Side-chain replacements in a minibinder for nucleolar pre-ribosomal-associated protein 1

The target was a Spirurina nematode protein, possibly a single domain, identified as nucleolar pre-ribosomal-associated protein 1 by orthology to a human protein. Its site was a mostly helical surface of hydrophobic side chains interspersed with charged ones. All structures and binding effects here were computed, and none was measured.

Target sequence: MSFLVLKPTVDIENVPEFYKLFLSSTVQYHHKERQWILTLIADSLIEPYDYNVLQKRYVIKLCLSLFTSNMSTMETRKLVLIILRSALKHQSVAKDLFYRSNLQSWITVTAQQSTLSRWEKVFLCQLFITLYEHIKTFMMNETNQNDIKSKNQIALQQKICQMLSRKMKQMLDEVDDSGRAVWSKKLDDLISSDWSEKEVVENDNA

Starting binder, 77 residues: MRRRLERRLEELDKEFRSFLEVAAIIMRFFMHDDGDDGSPRHERFVRRIYRRIRRFQGSFDEEYFELFERFIEEIFR

The two are predicted to dock like this:
Amino acid sequence: MSFLVLKPTVDIENVPEFYKLFLSSTVQYHHKERQWILTLIADSLIEPYDYNVLQKRYVIKLCLSLFTSNMSTMETRKLVLIILRSALKHQSVAKDLFYRSNLQSWITVTAQQSTLSRWEKVFLCQLFITLYEHIKTFMMNETNQNDIKSKNQIALQQKICQMLSRKMKQMLDEVDDSGRAVWSKKLDDLISSDWSEKEVVENDNA
Amino acid sequence: MRRRLERRLEELDKEFRSFLEVAAIIMRFFMHDDGDDGSPRHERFVRRIYRRIRRFQGSFDEEYFELFERFIEEIFR
Repeated sequence: MSFLVLKPTVDIENVPEFYKLFLSSTVQYHHKERQWILTLIADSLIEPYDYNVLQKRYVIKLCLSLFTSNMSTMETRKLVLIILRSALKHQSVAKDLFYRSNLQSWITVTAQQSTLSRWEKVFLCQLFITLYEHIKTFMMNETNQNDIKSKNQIALQQKICQMLSRKMKQMLDEVDDSGRAVWSKKLDDLISSDWSEKEVVENDNA
Repeated sequence: MRRRLERRLEELDKEFRSFLEVAAIIMRFFMHDDGDDGSPRHERFVRRIYRRIRRFQGSFDEEYFELFERFIEEIFR
């Protein structure tokens, strides 16, 4: 039972072994290990603290780099997208991804790559929409503070959102996918939204 | 036919060893508490990772399940 003598030692010096699993291209079996790790990460992102652990260990940055790597399989890219979807369930995480990782720009540039499948491009569009729905909500709450500097920053971010949303809509229109109408409408909503106005209740009031 | 079965058994045993090695690397990587304050949130995260590793082992038969449980118990003593 030789594996039972493997006692894990929790220390910072074991961190390079984890990164070697992600970065090594020389061992053919490592793509199964990457899939295990990525699946565990996707399933373990429940609360914002979980994201903080990953972020402090550069796992988010590694996932984004892995997605664009020429050595990544389609399954690996799918798992990275699922991880991002899980992370984006929380507004505080979406805010960190927006400011620290510039995720909105990463998505729009990455979606233009010709090597991505239609499914991946649509998934990226969904992540973009989810990200900006959180950011819009955050920004509109800040508008109620009446700070001129905050209002100018919110107006700038609104214009950036509109510009990037138009690029994502142009990409989505070029994808021949039967489900795109739903996402195209949500992008139109982002393009036309006014972040300077407090939203009146949009739900049914009946 | 017997050679095919023997090779299949060797591959399963090798896969299980690889699984345990990766599991150990994952647990070492995440067990370190960044704050040293005995964070209950960190313990919840690590325990969740452990449960996911245990669930992922379901591609191995029950004989390996017992080995996995003993391996994890040794890690968390």

The binder's first helix lay along target Phe18, Trp36 and Ile37 and reached Arg57. Its second helix covered target Leu40, Tyr49 and Val53 and met the acidic Glu47 and Asp50. Below, replaced residues belong to the binder and their contact partners to the target.

The first mutant was Phe19Leu/Phe45Ala/Arg48Gln/Leu67Met. Phe19 had rested on target Trp36, Phe45 on Asp50 and Val53, and Arg48 had formed salt bridges with Glu47 and Asp50, while Leu67 only grazed Leu4. It ranked far below the starting design and had no reliable pose. Losing two aromatic rings and a charge pairing together probably removed too much support.

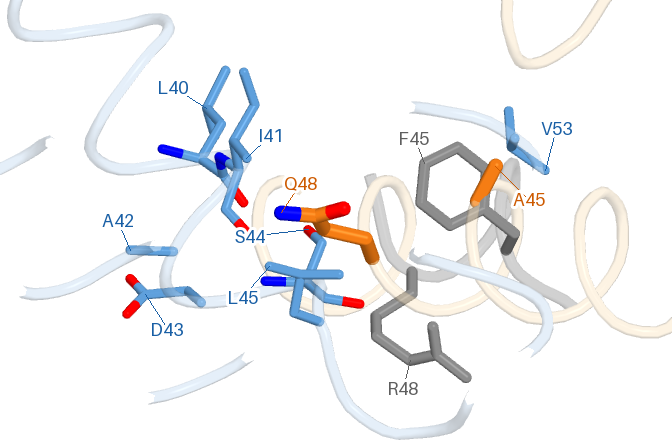
Arg48Gln and Phe45Ala on the earlier pose near target Leu40, Ser44 and Val53, with old side chains gray, new ones orange and target residues blue. Here and below, any dashes link polar atoms that lie close in one sampled model; the text counts only contacts that most of the models share.

In Glu21Asp/Val22His/Phe30Met/Arg48Met, Glu21 had lacked a steady partner, Val22 had sat against target Glu33, Trp36 and Ile37, and Phe30 against Val53, Leu54 and Arg57. Arg48 again gave up its charge. Predicted binding was much weaker, with no dependable placement. Histidine may have been too large and polar for the valine's space, and methionine could not pair with the acids.

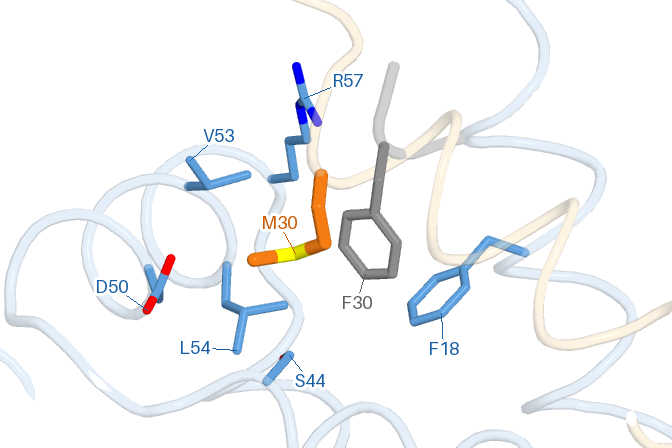
Phe30Met among target Phe18, Val53, Leu54 and Arg57.

Ile53Phe/Arg55Glu/Arg70His changed one firm contact, that of Ile53 with target Leu40. Arg55 had no regular partner and Arg70 only brushed Leu4. The mutant ranked much lower, and its position was uncertain. A ring may have crowded Leu40, though the loss of positive charge near an acidic surface could also have mattered.

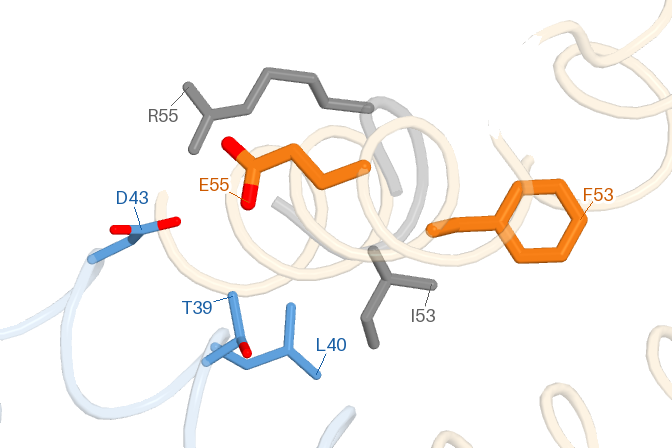
Ile53Phe and Arg55Glu on the earlier pose beside target Thr39, Leu40 and Asp43.

Phe19Gln/Glu21Met/Ile25Tyr altered the ring on target Trp36, the unpaired Glu21, and an isoleucine lying against Glu17, Phe18 and Leu21. It was predicted to bind far more weakly and found no convincing pose. Glutamine was probably a poor cover for the tryptophan, and tyrosine may have overfilled the isoleucine's space.

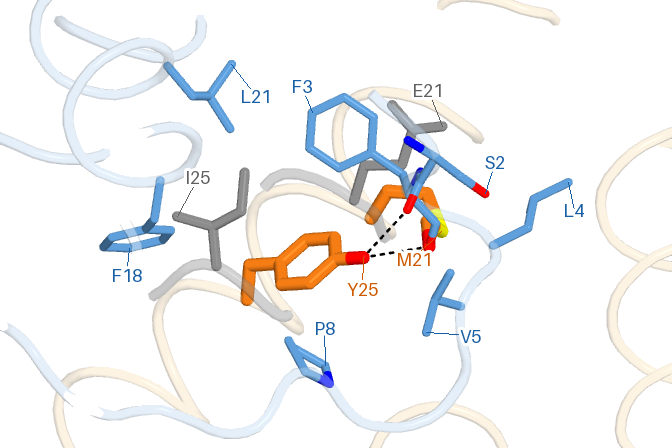
Ile25Tyr and Glu21Met near target Phe3, Pro8, Phe18 and Leu21.

Next came Met31Tyr/Phe45Tyr/Arg70Leu/Phe71Gly. Met31 and Arg70 had made little contact, whereas Phe45 had covered target Asp50 and Val53, and Phe71 had touched Phe3. The ranking fell steeply, leaving no trustworthy complex. The added hydroxyl at 45 may have lacked room, and glycine both removed a ring and could have loosened the helix.

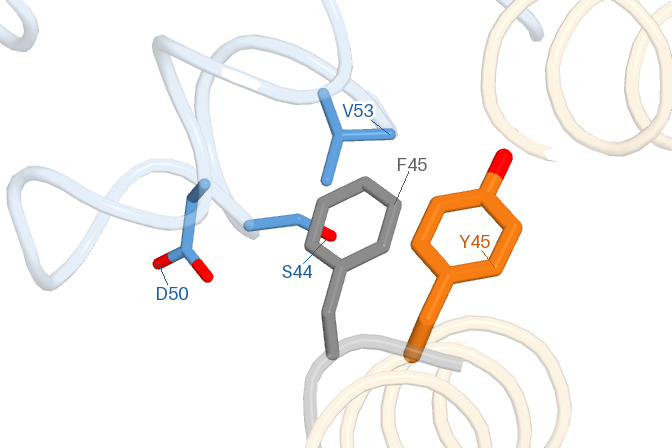
Phe45Tyr on the earlier pose beside target Ser44, Asp50 and Val53.

Lys14Met/Val22Leu/Phe30Met/His42Lys replaced a lysine without steady contacts, the valine beside target Trp36, the ring beside Leu54, and a histidine hydrogen-bonded to Tyr49. This mutant too ranked far lower and could not be placed reliably. Leucine and methionine kept the hydrophobic character, so shape may have mattered, or the histidine's hydrogen bond may have been missed.

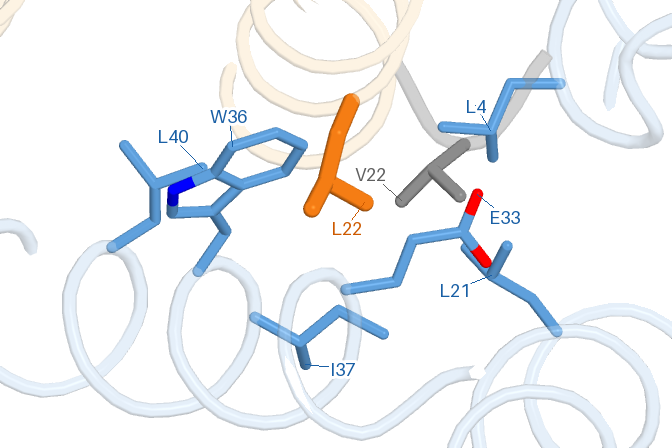
Val22Leu among target Leu21, Glu33, Trp36 and Ile37.

Before Glu15Asp/Phe29Leu, Glu15 had formed a salt bridge with target Lys32, and Phe29 had touched Val15, Phe18, Tyr19, Arg57 and Val59. Much weaker binding was predicted, without a credible pose. The shorter aspartate may have failed to reach the lysine, or leucine's shape may have fitted poorly, but the two effects could not be separated.

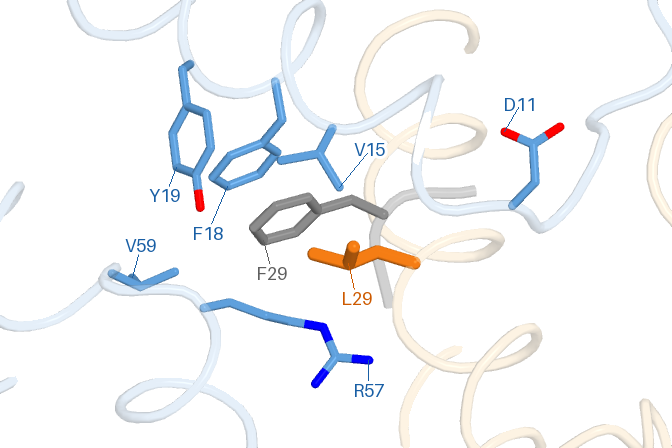
Phe29Leu on the earlier pose near target Val15, Phe18, Tyr19 and Arg57.

Arg41Met/Phe45Met took away an arginine lying against target Tyr49 and the ring over Asp50 and Val53. It ranked lower, though less drastically than the preceding mutants, and its pose was also uncertain. Flexible methionines probably reproduced those flat contact surfaces poorly.

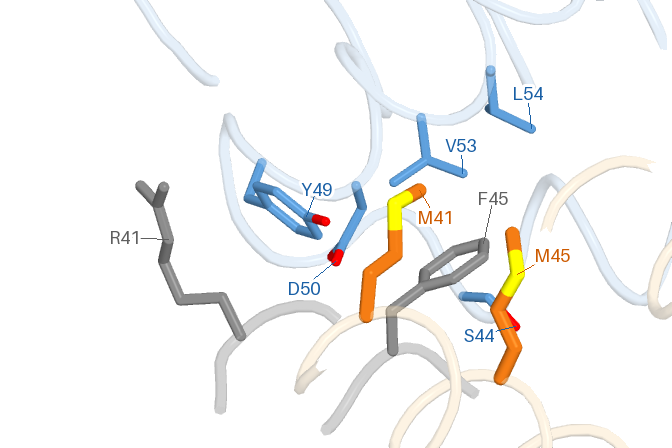
Arg41Met and Phe45Met on the earlier pose near target Tyr49, Asp50 and Val53.

Arg48Lys/Ile53Leu involved the arginine that paired with target Glu47 and Asp50 and hydrogen-bonded to the Ser44 backbone, and the isoleucine on Leu40. Predicted to bind more tightly, it became the best design so far, and both replacements were carried forward. Lys48 kept the Asp50 and Ser44 interactions but lost Glu47, and Leu53 stayed on Leu40. As the pose shifted, binder Phe45 reached Tyr49, Phe60 reached Trp36, and Ile49 moved from Ser44 to Leu40. Keeping the same chemistry in slightly different shapes may have let the helix seat better.

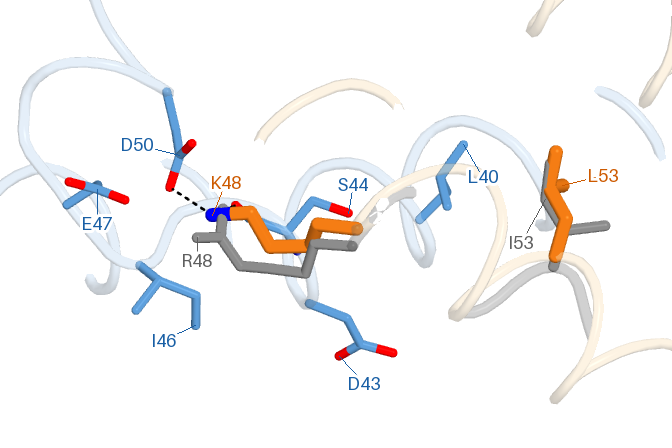
Arg48Lys and Ile53Leu beside target Leu40, Ser44, Glu47 and Asp50.

On that background came Lys14Glu/Glu15Lys/Phe30Leu/Leu53Asn. Lys14 had been touching target Tyr29, Glu15 had lain against Lys32 and Trp36, Phe30 against Val53, Leu54 and Arg57, and Leu53 against Leu40. The mutant ranked far below its parent, with no settled pose. Likely costs included a positive charge facing Lys32 and a polar amide facing Leu40.

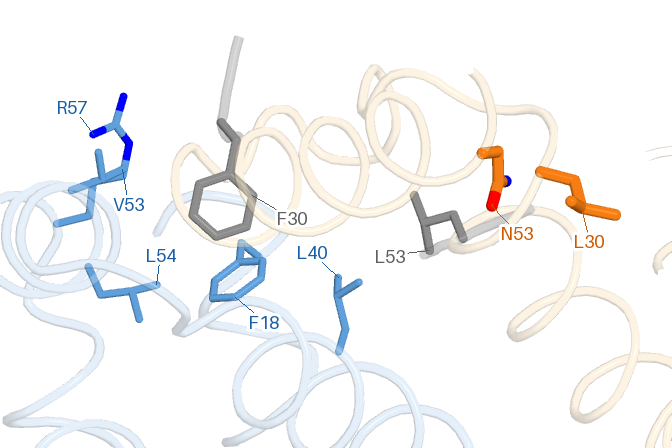
Phe30Leu and Leu53Asn on the earlier pose near target Phe18, Leu40, Val53 and Leu54.

Phe19His/Phe29Trp/Phe56Trp exchanged three rings for others. Phe19 had contacted target Trp36, Phe29 the patch around Phe18 and Arg57, and Phe56 both Trp36 and Thr39. Predicted binding weakened greatly, and the placement was unreliable. Aromatic character alone seemed insufficient, perhaps because tryptophan was too bulky or histidine too polar.

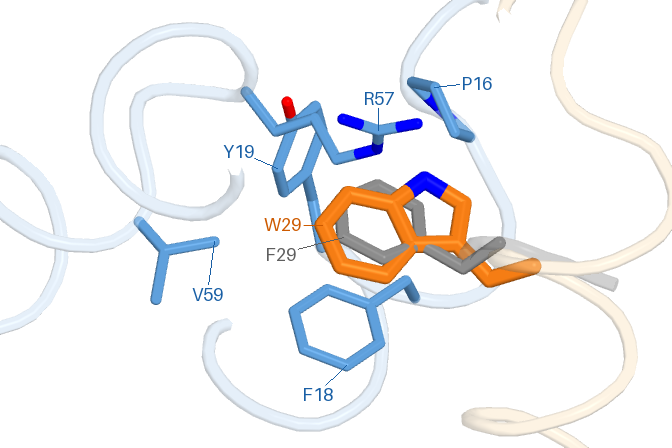
Phe29Trp on the earlier pose near target Phe18, Tyr19, Arg57 and Val59.

His42Leu/Lys48Tyr removed the histidine bonded to target Tyr49 and the lysine paired with Asp50. It ranked far lower and yielded no dependable complex. Leucine's side chain cannot hydrogen-bond and tyrosine has no positive charge, so two polar anchors were probably lost together.

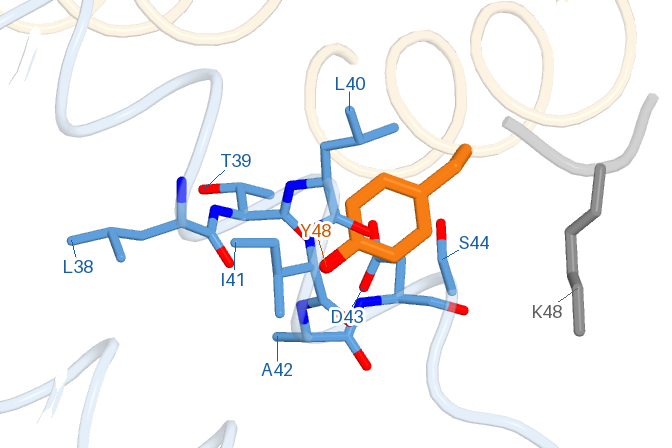
Lys48Tyr on the earlier pose near target Leu40, Asp43 and Ser44.

In Ala24Asn/Asp36Gly/Phe56Met, Ala24 had had no steady partner, the loop residue Asp36 had skimmed target Tyr49, and Phe56 had rested on Trp36 and Thr39. Tighter binding was predicted, and all three were kept in the new best design so far. Asn24 lightly touched Leu6 and Thr9, Gly36 made no lasting contact, and Met56 stayed on Trp36. The pose shifted, separating binder Arg28 from Glu17 and binder Arg52 from Leu40. These contacts did not explain the gain, although a more pliable loop or side chain may have eased the fit.

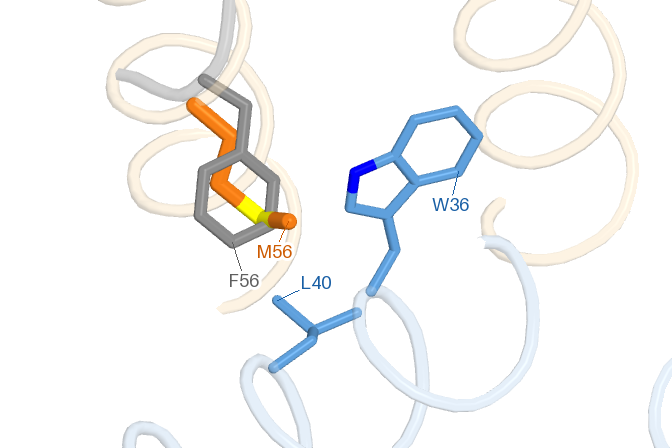
Phe56Met beside target Trp36 and Leu40, with the old binder laid onto the new pose.

Glu21Arg/Phe29Val/Asp37Glu/Lys48Arg changed two acids without steady partners, the ring in the target's Phe18 patch, and the lysine paired with Asp50. It ranked higher, and all four replacements were carried forward. Arg21 formed a new salt bridge with target Glu33, while Glu37 stayed free. Val29 gave up Tyr19 and Val59 but kept Val15, Phe18 and Arg57, including the backbone hydrogen bond. The restored Arg48 held Asp50 and added contact with Ile46. In the shifted pose, binder Phe30 reached Phe18 and Ser18 reached Tyr29, while Phe45 left Tyr49. The new charge pair plausibly helped, and the compact valine may have let the neighbouring ring settle in, but neither was tested alone.

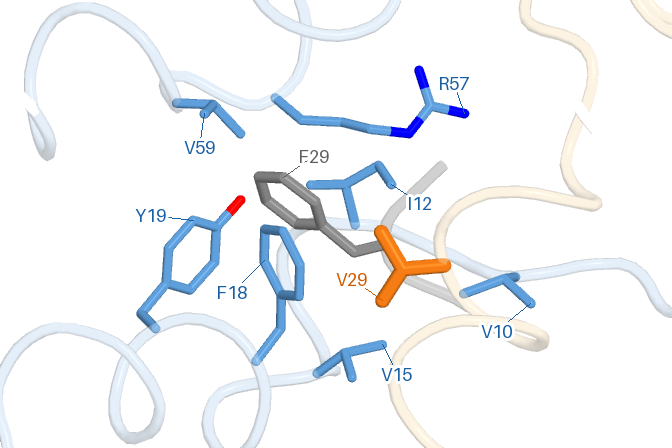
Phe29Val near target Val15, Phe18, Tyr19, Arg57 and Val59.

Val22His/Ile25Asn/Phe30Val/His42Val was made from that design, where Val22 had touched target Leu21, Glu33 and Trp36, and Ile25 had touched Glu17 and Phe18. Phe30 had spanned Phe18, Val53, Leu54 and Arg57, and His42 had bonded to Tyr49. The mutant was predicted to bind much more weakly and had no reliable pose. Polar groups at 22 and 25 probably suited their hydrophobic neighbours badly, and the valines could supply neither the ring's reach nor the hydrogen bond.

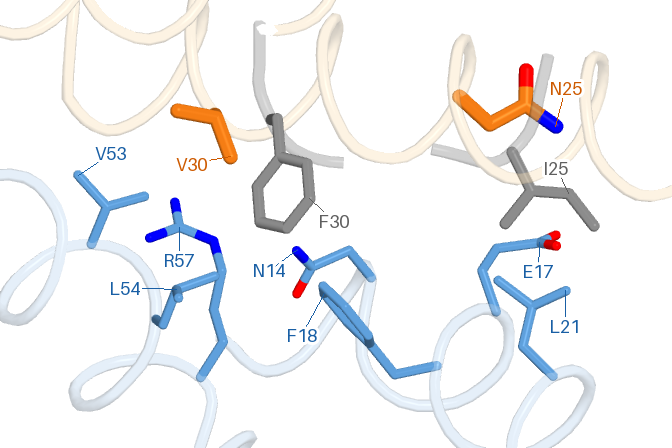
Phe30Val and Ile25Asn near target Glu17, Phe18, Val53 and Leu54.

The best design overall was therefore Glu21Arg/Ala24Asn/Phe29Val/Asp36Gly/Asp37Glu/Ile53Leu/Phe56Met relative to the start, with position 48 back at arginine. It ranked far above the starting design, and its interface was predicted with confidence.

Final binder: MRRRLERRLEELDKEFRSFLRVANIIMRVFMHDDGGEGSPRHERFVRRIYRRLRRMQGSFDEEYFELFERFIEEIFR

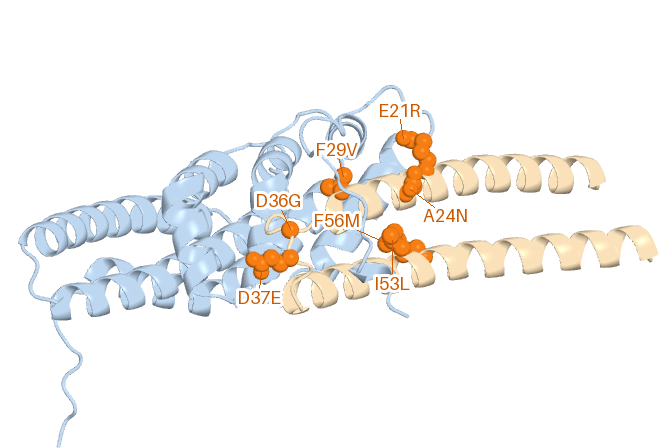
The final complex, with the target pale blue, the binder pale orange and side chains that differ from the start as orange spheres.

The predictions favored a closely fitted hydrophobic core, although replacements always came in groups, so each preference is an inference. On the binder, that meant phenylalanine at 19 against target Trp36, at 30 against Phe18, Val53 and Leu54, and at 45 against Val53. It also meant aliphatic side chains in between: Val22 near target Trp36, Ile25 near Phe18, and Ile26, Ile49 and Leu53 around Leu40. Binder positions 29 and 56 did not need a ring, accepting valine and methionine respectively, although the mutant with leucine at 29 fared badly.

Around that core, the predictions favored matched polar partners: binder Glu15 for target Lys32, Arg21 for Glu33, His42 for Tyr49, and arginine or lysine at 48 for Asp50. Binder Arg44 paired with target Glu47, while Asp34 and the backbone at 29 and 32 held Arg57. They disfavored mutants that neutralized position 48, replaced His42 or the three core phenylalanines, put polar side chains at 22, 25 or 53, or added bulk at 22, 25, 29, 53 or 56.